Editing a nanobody against ribosomal protein bL21

The target is large ribosomal subunit protein bL21 from Rubrobacter xylanophilus: MYAVVKSGGKQYRVRQGDELLVERLAGEVGDRVELPVSLRAEEGVLDLEPRTARAEILEHLRGEKLKVYKYKPKKGYRRKKGHRQALTRIRVVEV

The starting nanobody, numbered sequentially rather than by an antibody scheme, is: DVQLQASGGGSVQAGGSLRLSCVASQNIFDRYEVGWYRQVPGSQRERVALIKDDVITYAGSVEGRFTISRDNAKNSIYLQMNNLKPEDSAVYYCRAADYDEYWGQGTQVTVSS

This is the structural model for those sequences.
Amino acid sequence: MYAVVKSGGKQYRVRQGDELLVERLAGEVGDRVELPVSLRAEEGVLDLEPRTARAEILEHLRGEKLKVYKYKPKKGYRRKKGHRQALTRIRVVEV
Amino acid sequence: DVQLQASGGGSVQAGGSLRLSCVASQNIFDRYEVGWYRQVPGSQRERVALIKDDVITYAGSVEGRFTISRDNAKNSIYLQMNNLKPEDSAVYYCRAADYDEYWGQGTQVTVSS
Repeated sequence: MYAVVKSGGKQYRVRQGDELLVERLAGEVGDRVELPVSLRAEEGVLDLEPRTARAEILEHLRGEKLKVYKYKPKKGYRRKKGHRQALTRIRVVEV
Repeated sequence: DVQLQASGGGSVQAGGSLRLSCVASQNIFDRYEVGWYRQVPGSQRERVALIKDDVITYAGSVEGRFTISRDNAKNSIYLQMNNLKPEDSAVYYCRAADYDEYWGQGTQVTVSS
């Protein structure tokens, strides 16, 4: 069984036990999050009813994709520290 | 200008339940980061439960016992609190934030052993 979950404007195909990186979520390591499910599939049968998947926050971190830092805003300090993308690693507990 | 009004607090024995409500003067709960915080005298307010973009996050201390919900038709959010413990005693505040931040006036929850 898998579900398609939404977080941070993106969608992820997940199964119970999967770990994934999503845009930074509020909360601390060990907190439970509930993600909207847009699609759930079991044994080839699709379920489109609105549902939530549960996950646990494993860590907060910064991604390497933002290391290609190109330019700075002219306001002077809107950016000085946040050049890396803020991310959260979660583990899917239930779909 | 947005006004938030929290209610539903009270006194209960440990193991009991309460349901908090927060009503907004405008239809804002579908777009803002919204949720519940609590504060014990002498401490900073701490996050209890949030909704942002339909993602719900709970503090670990309330996981499995508290449930946040939203009813956009009534401009309301709720906090169902089950299996209450003395440590849950606090003033509970609802909050809605976008560019500006709005707080309710708070509702007292007291859990006695």

Every structure and outcome here is computed, and nothing has been measured.

How does predicted binding shift, if at all, with Leu50Val + Asp54Ile + Val55Met + Tyr58Asp? It shifts downward. All four edits lie in the binder's CDR2 loop. Neither the starting design nor the variant settles into a reliable placement on the target, so there are no contacts to explain the drop. The starting design remains the incumbent, the best so far and the basis for the next round.

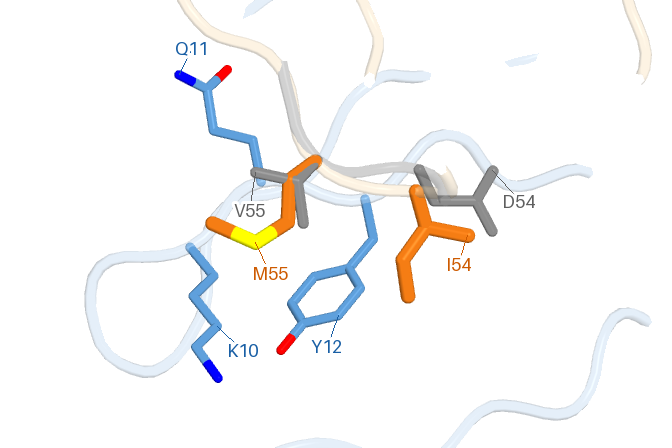
Val55Met and Asp54Ile near target Lys10, Gln11 and Tyr12, with the old binder laid onto the new pose, old side chains in gray, new ones in orange and target residues in blue. The close-ups each come from a single predicted structure, whose polar contacts are dashed; the text goes by what most predictions agree on, which may be fewer bonds.

Would the binder do better or worse after Asp54Glu + Val55Ile + Ile56Lys + Thr57Ile? Better, by prediction. CDR2 now takes up a defined position along a target strand. Binder Lys56 makes a backbone-to-backbone hydrogen bond with target Glu34. On either side of it, Ile55 rests against target Ser7 and Leu35, and Ile57 against target Ala26, Asp31 and Val33, while binder Glu54 grazes target Glu34 and Pro36.

Isoleucine favors an extended backbone and offers a nonpolar surface, which plausibly suits this strand, though no single edit can take the credit. All four are carried forward.

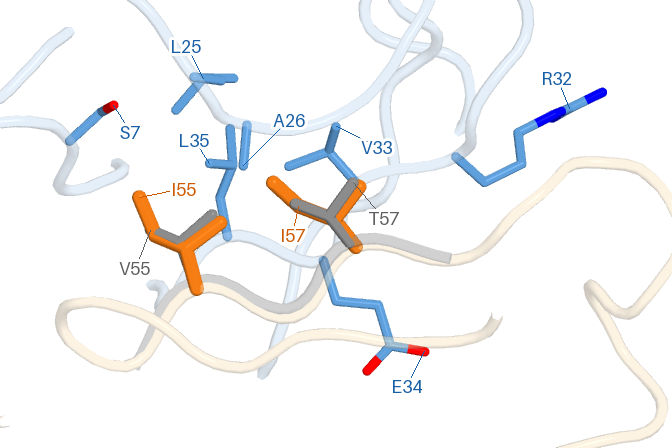
Val55Ile and Thr57Ile with target Ser7, Leu25, Ala26 and Arg32 through Leu35.

Is Tyr99Asp harmful or helpful? Helpful, the prediction says. The edit replaces an aromatic ring in the binder's CDR3 with a small acidic group. Neither residue keeps a consistent contact with the target, so the interface does not explain the gain. Asp99 joins the incumbent.

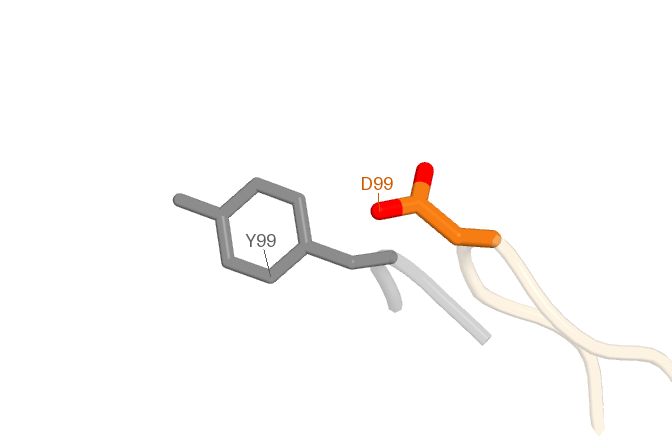
Tyr99Asp, with no target residue close enough to be drawn.

Does Ile55Val sacrifice binding strength? Yes, predicted strength falls. In this comparison, binder Ile55 reaches target Ser7, Leu25 and Leu35, whereas valine, one carbon shorter, reaches only Leu35. Binder Ile57 picks up target Leu25 but lets go of Asp31, and Arg47 in the binder's framework stops leaning on target Glu28. Valine probably fills this largely nonpolar patch less well. Ile55 stays.

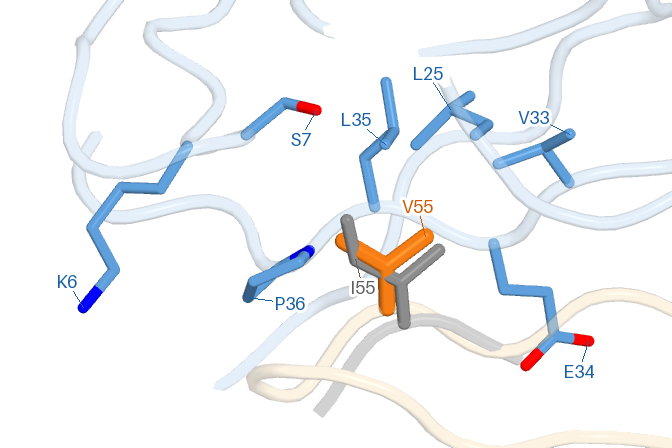
Ile55Val with target Lys6, Ser7, Leu25 and Val33 through Pro36.

How does Ile57Trp rate: does it help, hurt or make no difference? It is predicted to hurt badly. Binder Ile57 fits against target Ala26, Asp31 and Val33, but with tryptophan the binder has no dependable placement at all. The double ring is likely too large for the space between the target's loop and strand. The incumbent keeps Ile57.

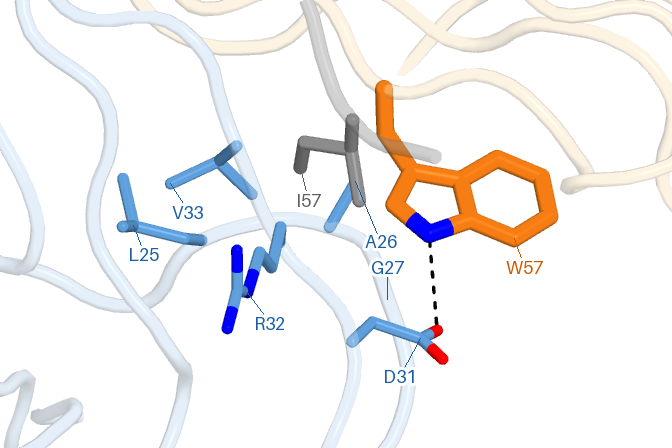
Ile57Trp with target Leu25 through Gly27 and Asp31 through Val33.

Would you expect Ala59Ile to help the binder engage the target? Yes, it should help. At this position near the end of CDR2, alanine and isoleucine alike only brush target Asp31. The new contact is farther along, where binder framework residue Glu63 forms a salt bridge with target Arg32. The larger side chain may steady this stretch of the binder and so help the opposite charges meet. Ile59 is carried forward.

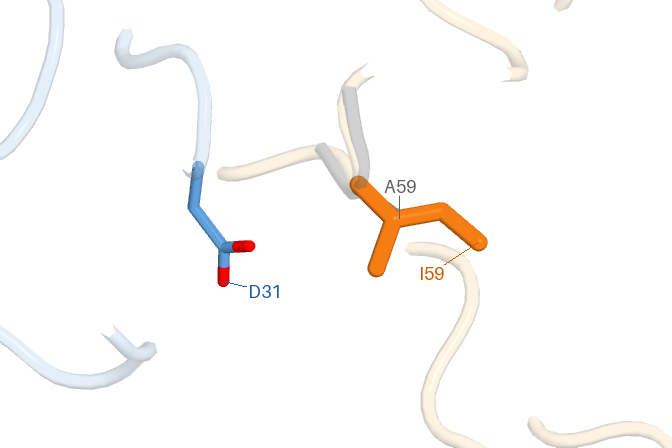
Ala59Ile with target Asp31.

Which way does predicted binding move with Leu50Arg + Lys56Met + Ile57Pro + Tyr58Leu? Sharply downward. In the incumbent, binder Leu50 lightly touches target Ala26 and Gly27, Lys56 bonds to the backbone of target Glu34, and Ile57 fills its usual site. Binder Tyr58 bonds backbone to backbone with target Arg32 and lies against Glu34. The variant cannot be placed with any confidence.

Proline restricts the backbone and would sit between the two residues that pair with the target strand, which makes it a reasonable suspect, but the four edits cannot be separated. None is kept.

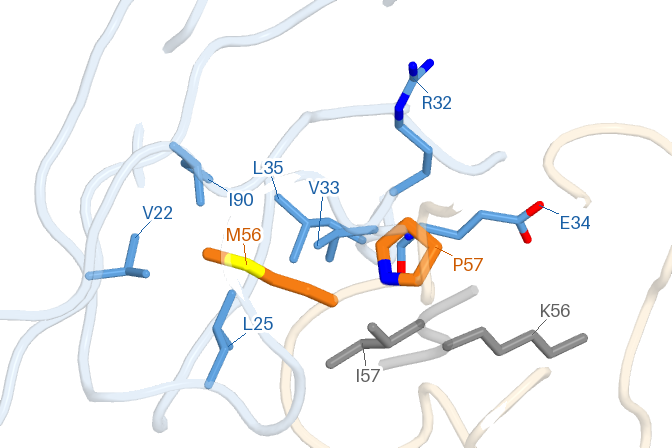
Ile57Pro and Lys56Met near target Leu25 and Arg32 through Leu35, with the variant laid onto the earlier design's pose.

Should binding be better or worse after Lys52Phe + Ile55Val + Lys56Ile + Ile57Thr? Much worse, according to the prediction. Binder Lys52 has no lasting target contact, but the other three edits return the center of CDR2 to its starting sequence. Both isoleucines that rest on the target go, along with the lysine between them, and the binding arrangement becomes uncertain again. That fits the idea that these three positions anchor the binder, although Phe52 could contribute to the loss. The incumbent stands.

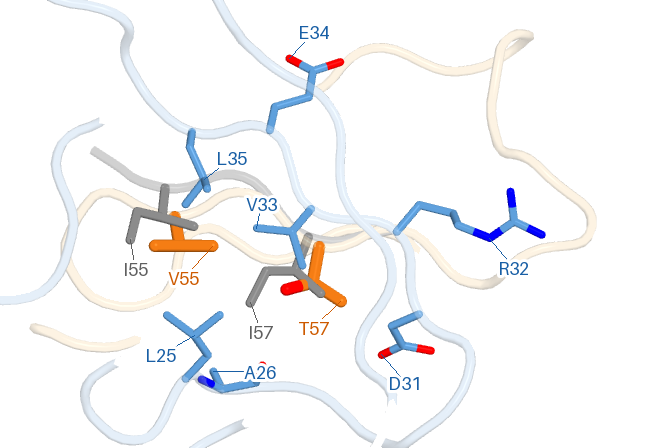
Ile55Val and Ile57Thr near target Leu25, Ala26 and Asp31 through Leu35, with the variant laid onto the earlier design's pose.

Is Leu50Tyr helpful or harmful? Very harmful in the prediction. Where binder Leu50 only skims target Ala26 and Gly27, tyrosine presses on Ala26 and hydrogen-bonds to its backbone. Meanwhile, binder Arg47 loses its contact with target Gly27 and Glu28, including a salt bridge to Glu28. The ring may hold this target loop away from Arg47, so that a local gain costs more nearby. Leu50 stays.

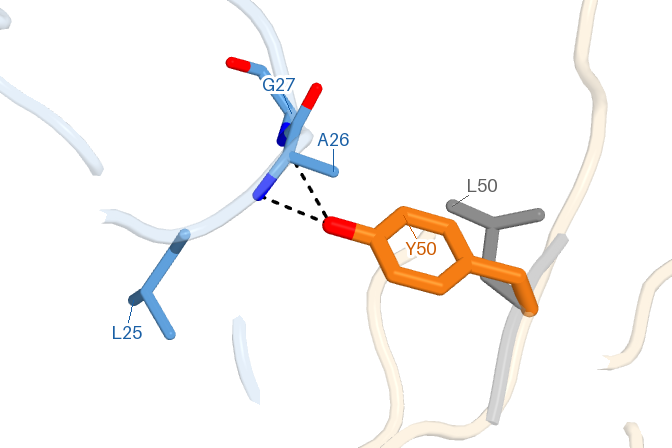
Leu50Tyr near target Leu25, Ala26 and Gly27, with the old binder laid onto the new pose.

Does Ile55Glu give up binding strength? Yes, a great deal of predicted strength is lost. Binder Ile55 lies against target Ser7 and Leu35. Glutamate still touches Leu35 and forms a hydrogen bond with Ser7, but it brings a charge into mostly nonpolar surroundings. That bond probably cannot repay the cost of stripping water from the carboxylate. The edit is dropped.

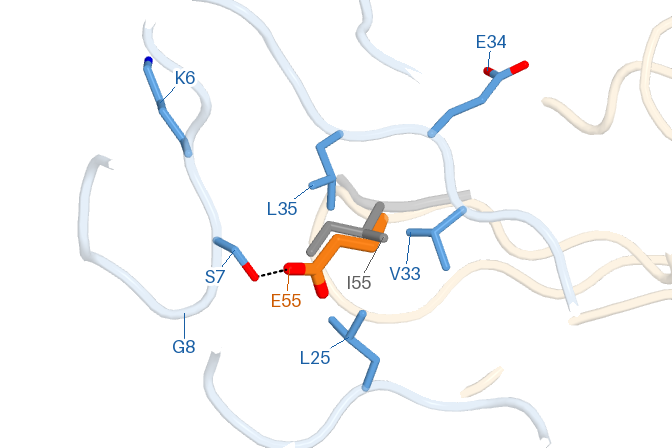
Ile55Glu with target Lys6 through Gly8, Leu25 and Val33 through Leu35.

Does Ile57Arg help, hurt or leave things level? It is expected to hurt severely. The binder's contacts with target Ala26, Asp31 and Val33 give way to an unresolved placement. Arginine might seem a good partner for the acidic Asp31, but no such pairing is established. Taken with the tryptophan result, this suggests a site suited to a compact, nonpolar side chain. Ile57 remains.

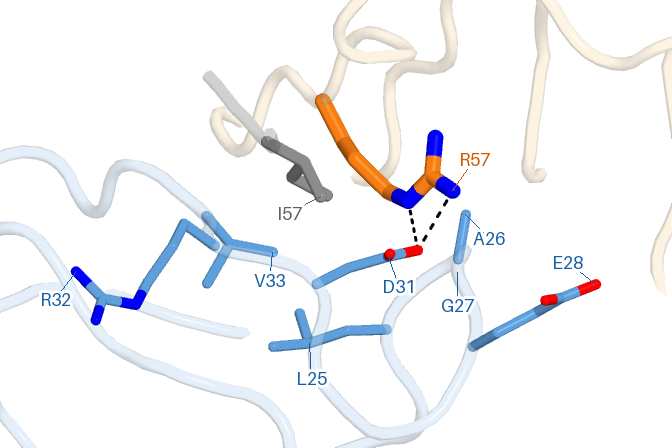
Ile57Arg with target Leu25 through Glu28 and Asp31 through Val33.

Would you expect Leu50Phe + Glu54Asp + Lys56Arg + Ile59Leu to aid engagement? No, it should hinder engagement greatly. Binder Asp54 and Leu59 keep the faint contacts of their predecessors, and Arg56 keeps the backbone bond to target Glu34. Phe50 sits more firmly on target Ala26 and Gly27 than leucine does, while binder Arg47 loses Gly27 and Glu28, salt bridge included. The resemblance to Leu50Tyr points toward the ring at position 50, though this round does not isolate it. The incumbent is unchanged.

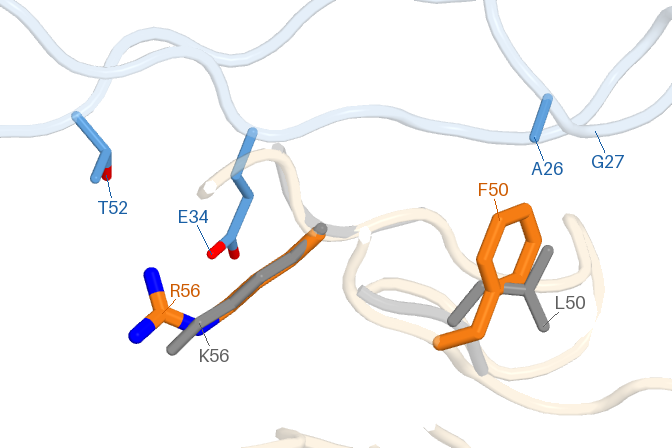
Lys56Arg and Leu50Phe with target Ala26, Gly27, Glu34 and Thr52.

What shift in binding, if any, is predicted for Glu54Gly? A downward one. Binder Glu54 has only glancing contact with target Glu34 and Pro36, and glycine retains just the touch on Pro36. So small a loss may not be the whole explanation. Glycine also makes a backbone more flexible, which could loosen CDR2 right beside Ile55. Glu54 is retained.

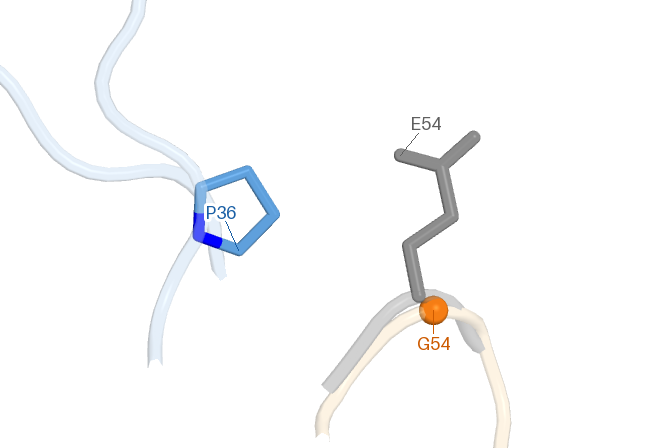
Glu54Gly with target Pro36.

Would binding be better or worse after Val34Pro + Lys56Ile + Ile59Ala + Asp98Gly? The prediction is far worse. Binder positions 34 in CDR1 and 98 in CDR3 have no stable target contact before or after. Ile56 preserves the backbone bond to target Glu34, and Ala59 still brushes target Asp31. The backbone of binder Gly60 gains a hydrogen bond to Asp31, but Arg47 comes away from target Gly27 and Glu28 and loses its salt bridge. Proline could also disturb the nanobody's own fold, but the blame cannot be assigned to one edit. All four are discarded.

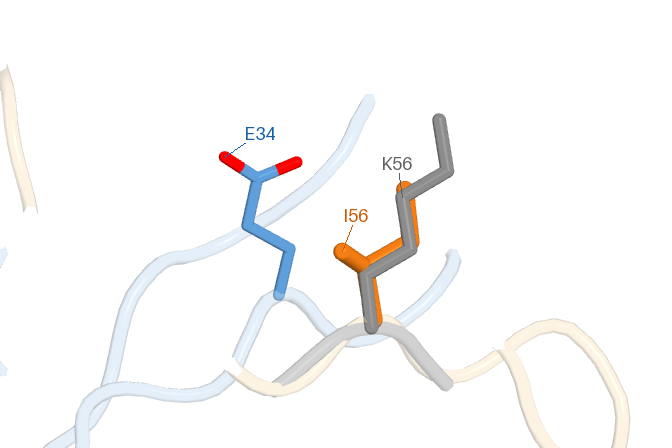
Lys56Ile with target Glu34.

Is Ile57Val harmful or helpful? Neither, apparently, as predicted binding is about the same. Valine at this binder position meets the same target residues as isoleucine: Ala26, Asp31 and Val33. Both side chains are compact, nonpolar and branched next to the backbone, and those features seem to matter more here than the extra carbon. With no clear gain, the incumbent keeps Ile57.

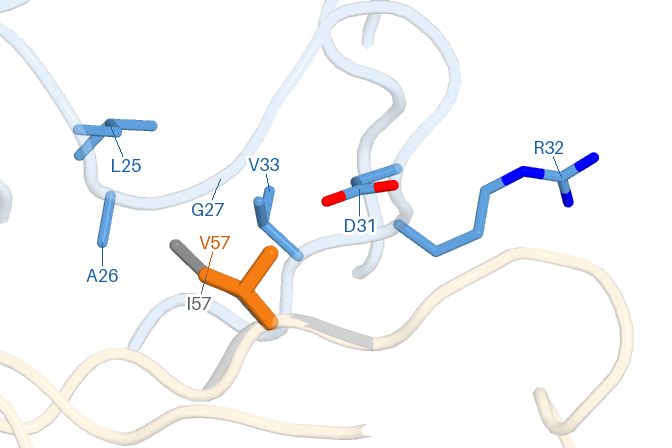
Ile57Val with target Leu25 through Gly27 and Asp31 through Val33.

Does Lys56Ile on its own cost binding strength? Yes, and the predicted cost is large. The backbone bond to target Glu34 survives, yet two salt bridges elsewhere disappear: binder Arg47 parts from target Glu28, and binder Glu63 loses its bridge to target Arg32. Lysine's positive charge may suit the neighborhood of the acidic Glu34, although no direct salt bridge between them appears. The edited residue's own contacts do not explain the more distant losses. Lys56 stays.

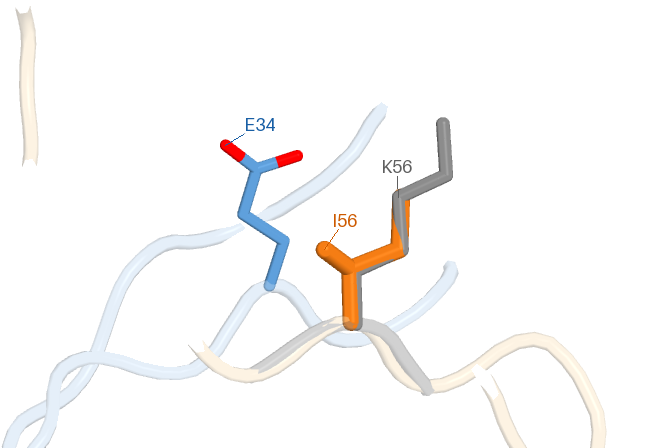
Lys56Ile with target Glu34.

With Ile59 now in the binder, does Ile55Val help, hurt or make no difference? It is again predicted to hurt. This time valine keeps the contacts that isoleucine makes with target Ser7 and Leu35, and binder Ile57 again picks up target Leu25. No lost contact accounts for the decline, but two results in the same direction suggest that the larger isoleucine fits more snugly. The incumbent keeps Ile55.

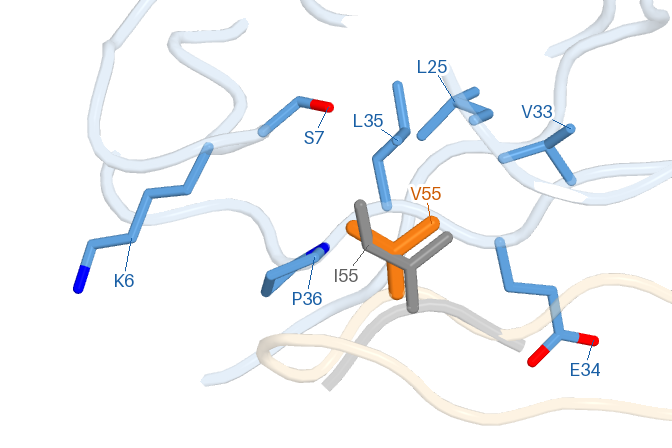
Ile55Val with target Lys6, Ser7, Leu25 and Val33 through Pro36.

Would you expect Val34Ala to help the binder engage the target? Yes, it should help. Neither valine nor alanine holds a contact with the target from this CDR1 position. Elsewhere, though, two light touches become firmer: binder Leu50 settles onto target Ala26, and binder Glu54 onto target Pro36. A smaller side chain within the nanobody may let CDR2 seat itself more closely. Ala34 is carried forward.

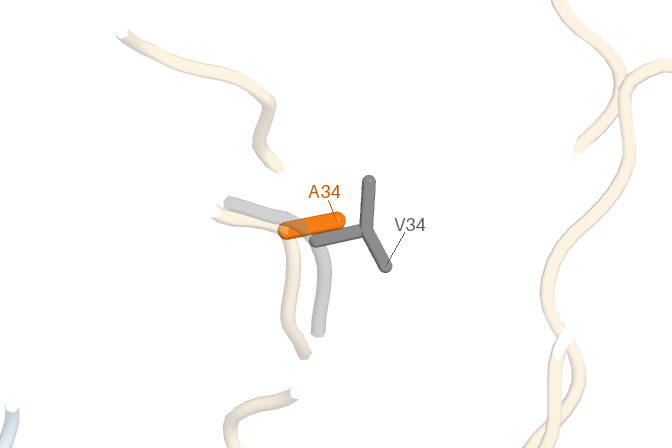
Val34Ala, with no target residue close enough to be drawn.

The best design overall carries Val34Ala + Asp54Glu + Val55Ile + Ile56Lys + Thr57Ile + Ala59Ile + Tyr99Asp. It is predicted to bind far better than the start, with a confidently modelled interface. Its sequence is: DVQLQASGGGSVQAGGSLRLSCVASQNIFDRYEAGWYRQVPGSQRERVALIKDEIKIYIGSVEGRFTISRDNAKNSIYLQMNNLKPEDSAVYYCRAADDDEYWGQGTQVTVSS

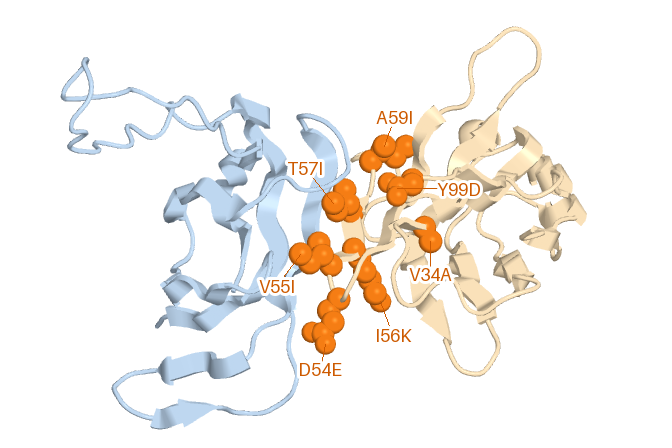
The whole final complex, with the target in pale blue, the binder in pale orange and side chains that differ from the start as orange spheres.

What does this target want from a binder? The predictions favor a CDR2 that runs along the target strand, with binder Lys56 and Tyr58 bonding to the backbones of target Glu34 and Arg32, and the tyrosine also resting on Glu34. Position 56 does much better with lysine than with isoleucine. Position 55 prefers isoleucine, against target Ser7, Leu25 and Leu35, while position 57 accepts isoleucine or valine, against target Ala26, Asp31 and Val33. Binder Leu50 and Glu33 both cover target Ala26.

Around this core, the best model pairs opposite charges. Binder Glu54 forms a salt bridge with target Lys6, binder Glu63 with target Arg32 and Arg54, and binder Arg47 now with target Asp31 while still lying against Glu28. Ala34, Ile59 and Asp99 are also favored in the binder, apparently for indirect reasons.

The predictions argue against an aromatic ring at binder position 50, glycine at 54, a shorter or acidic side chain at 55, and a bulky or charged one at 57. They also disfavor edits that pull Arg47 away from the target loop, even when a new hydrogen bond comes in exchange.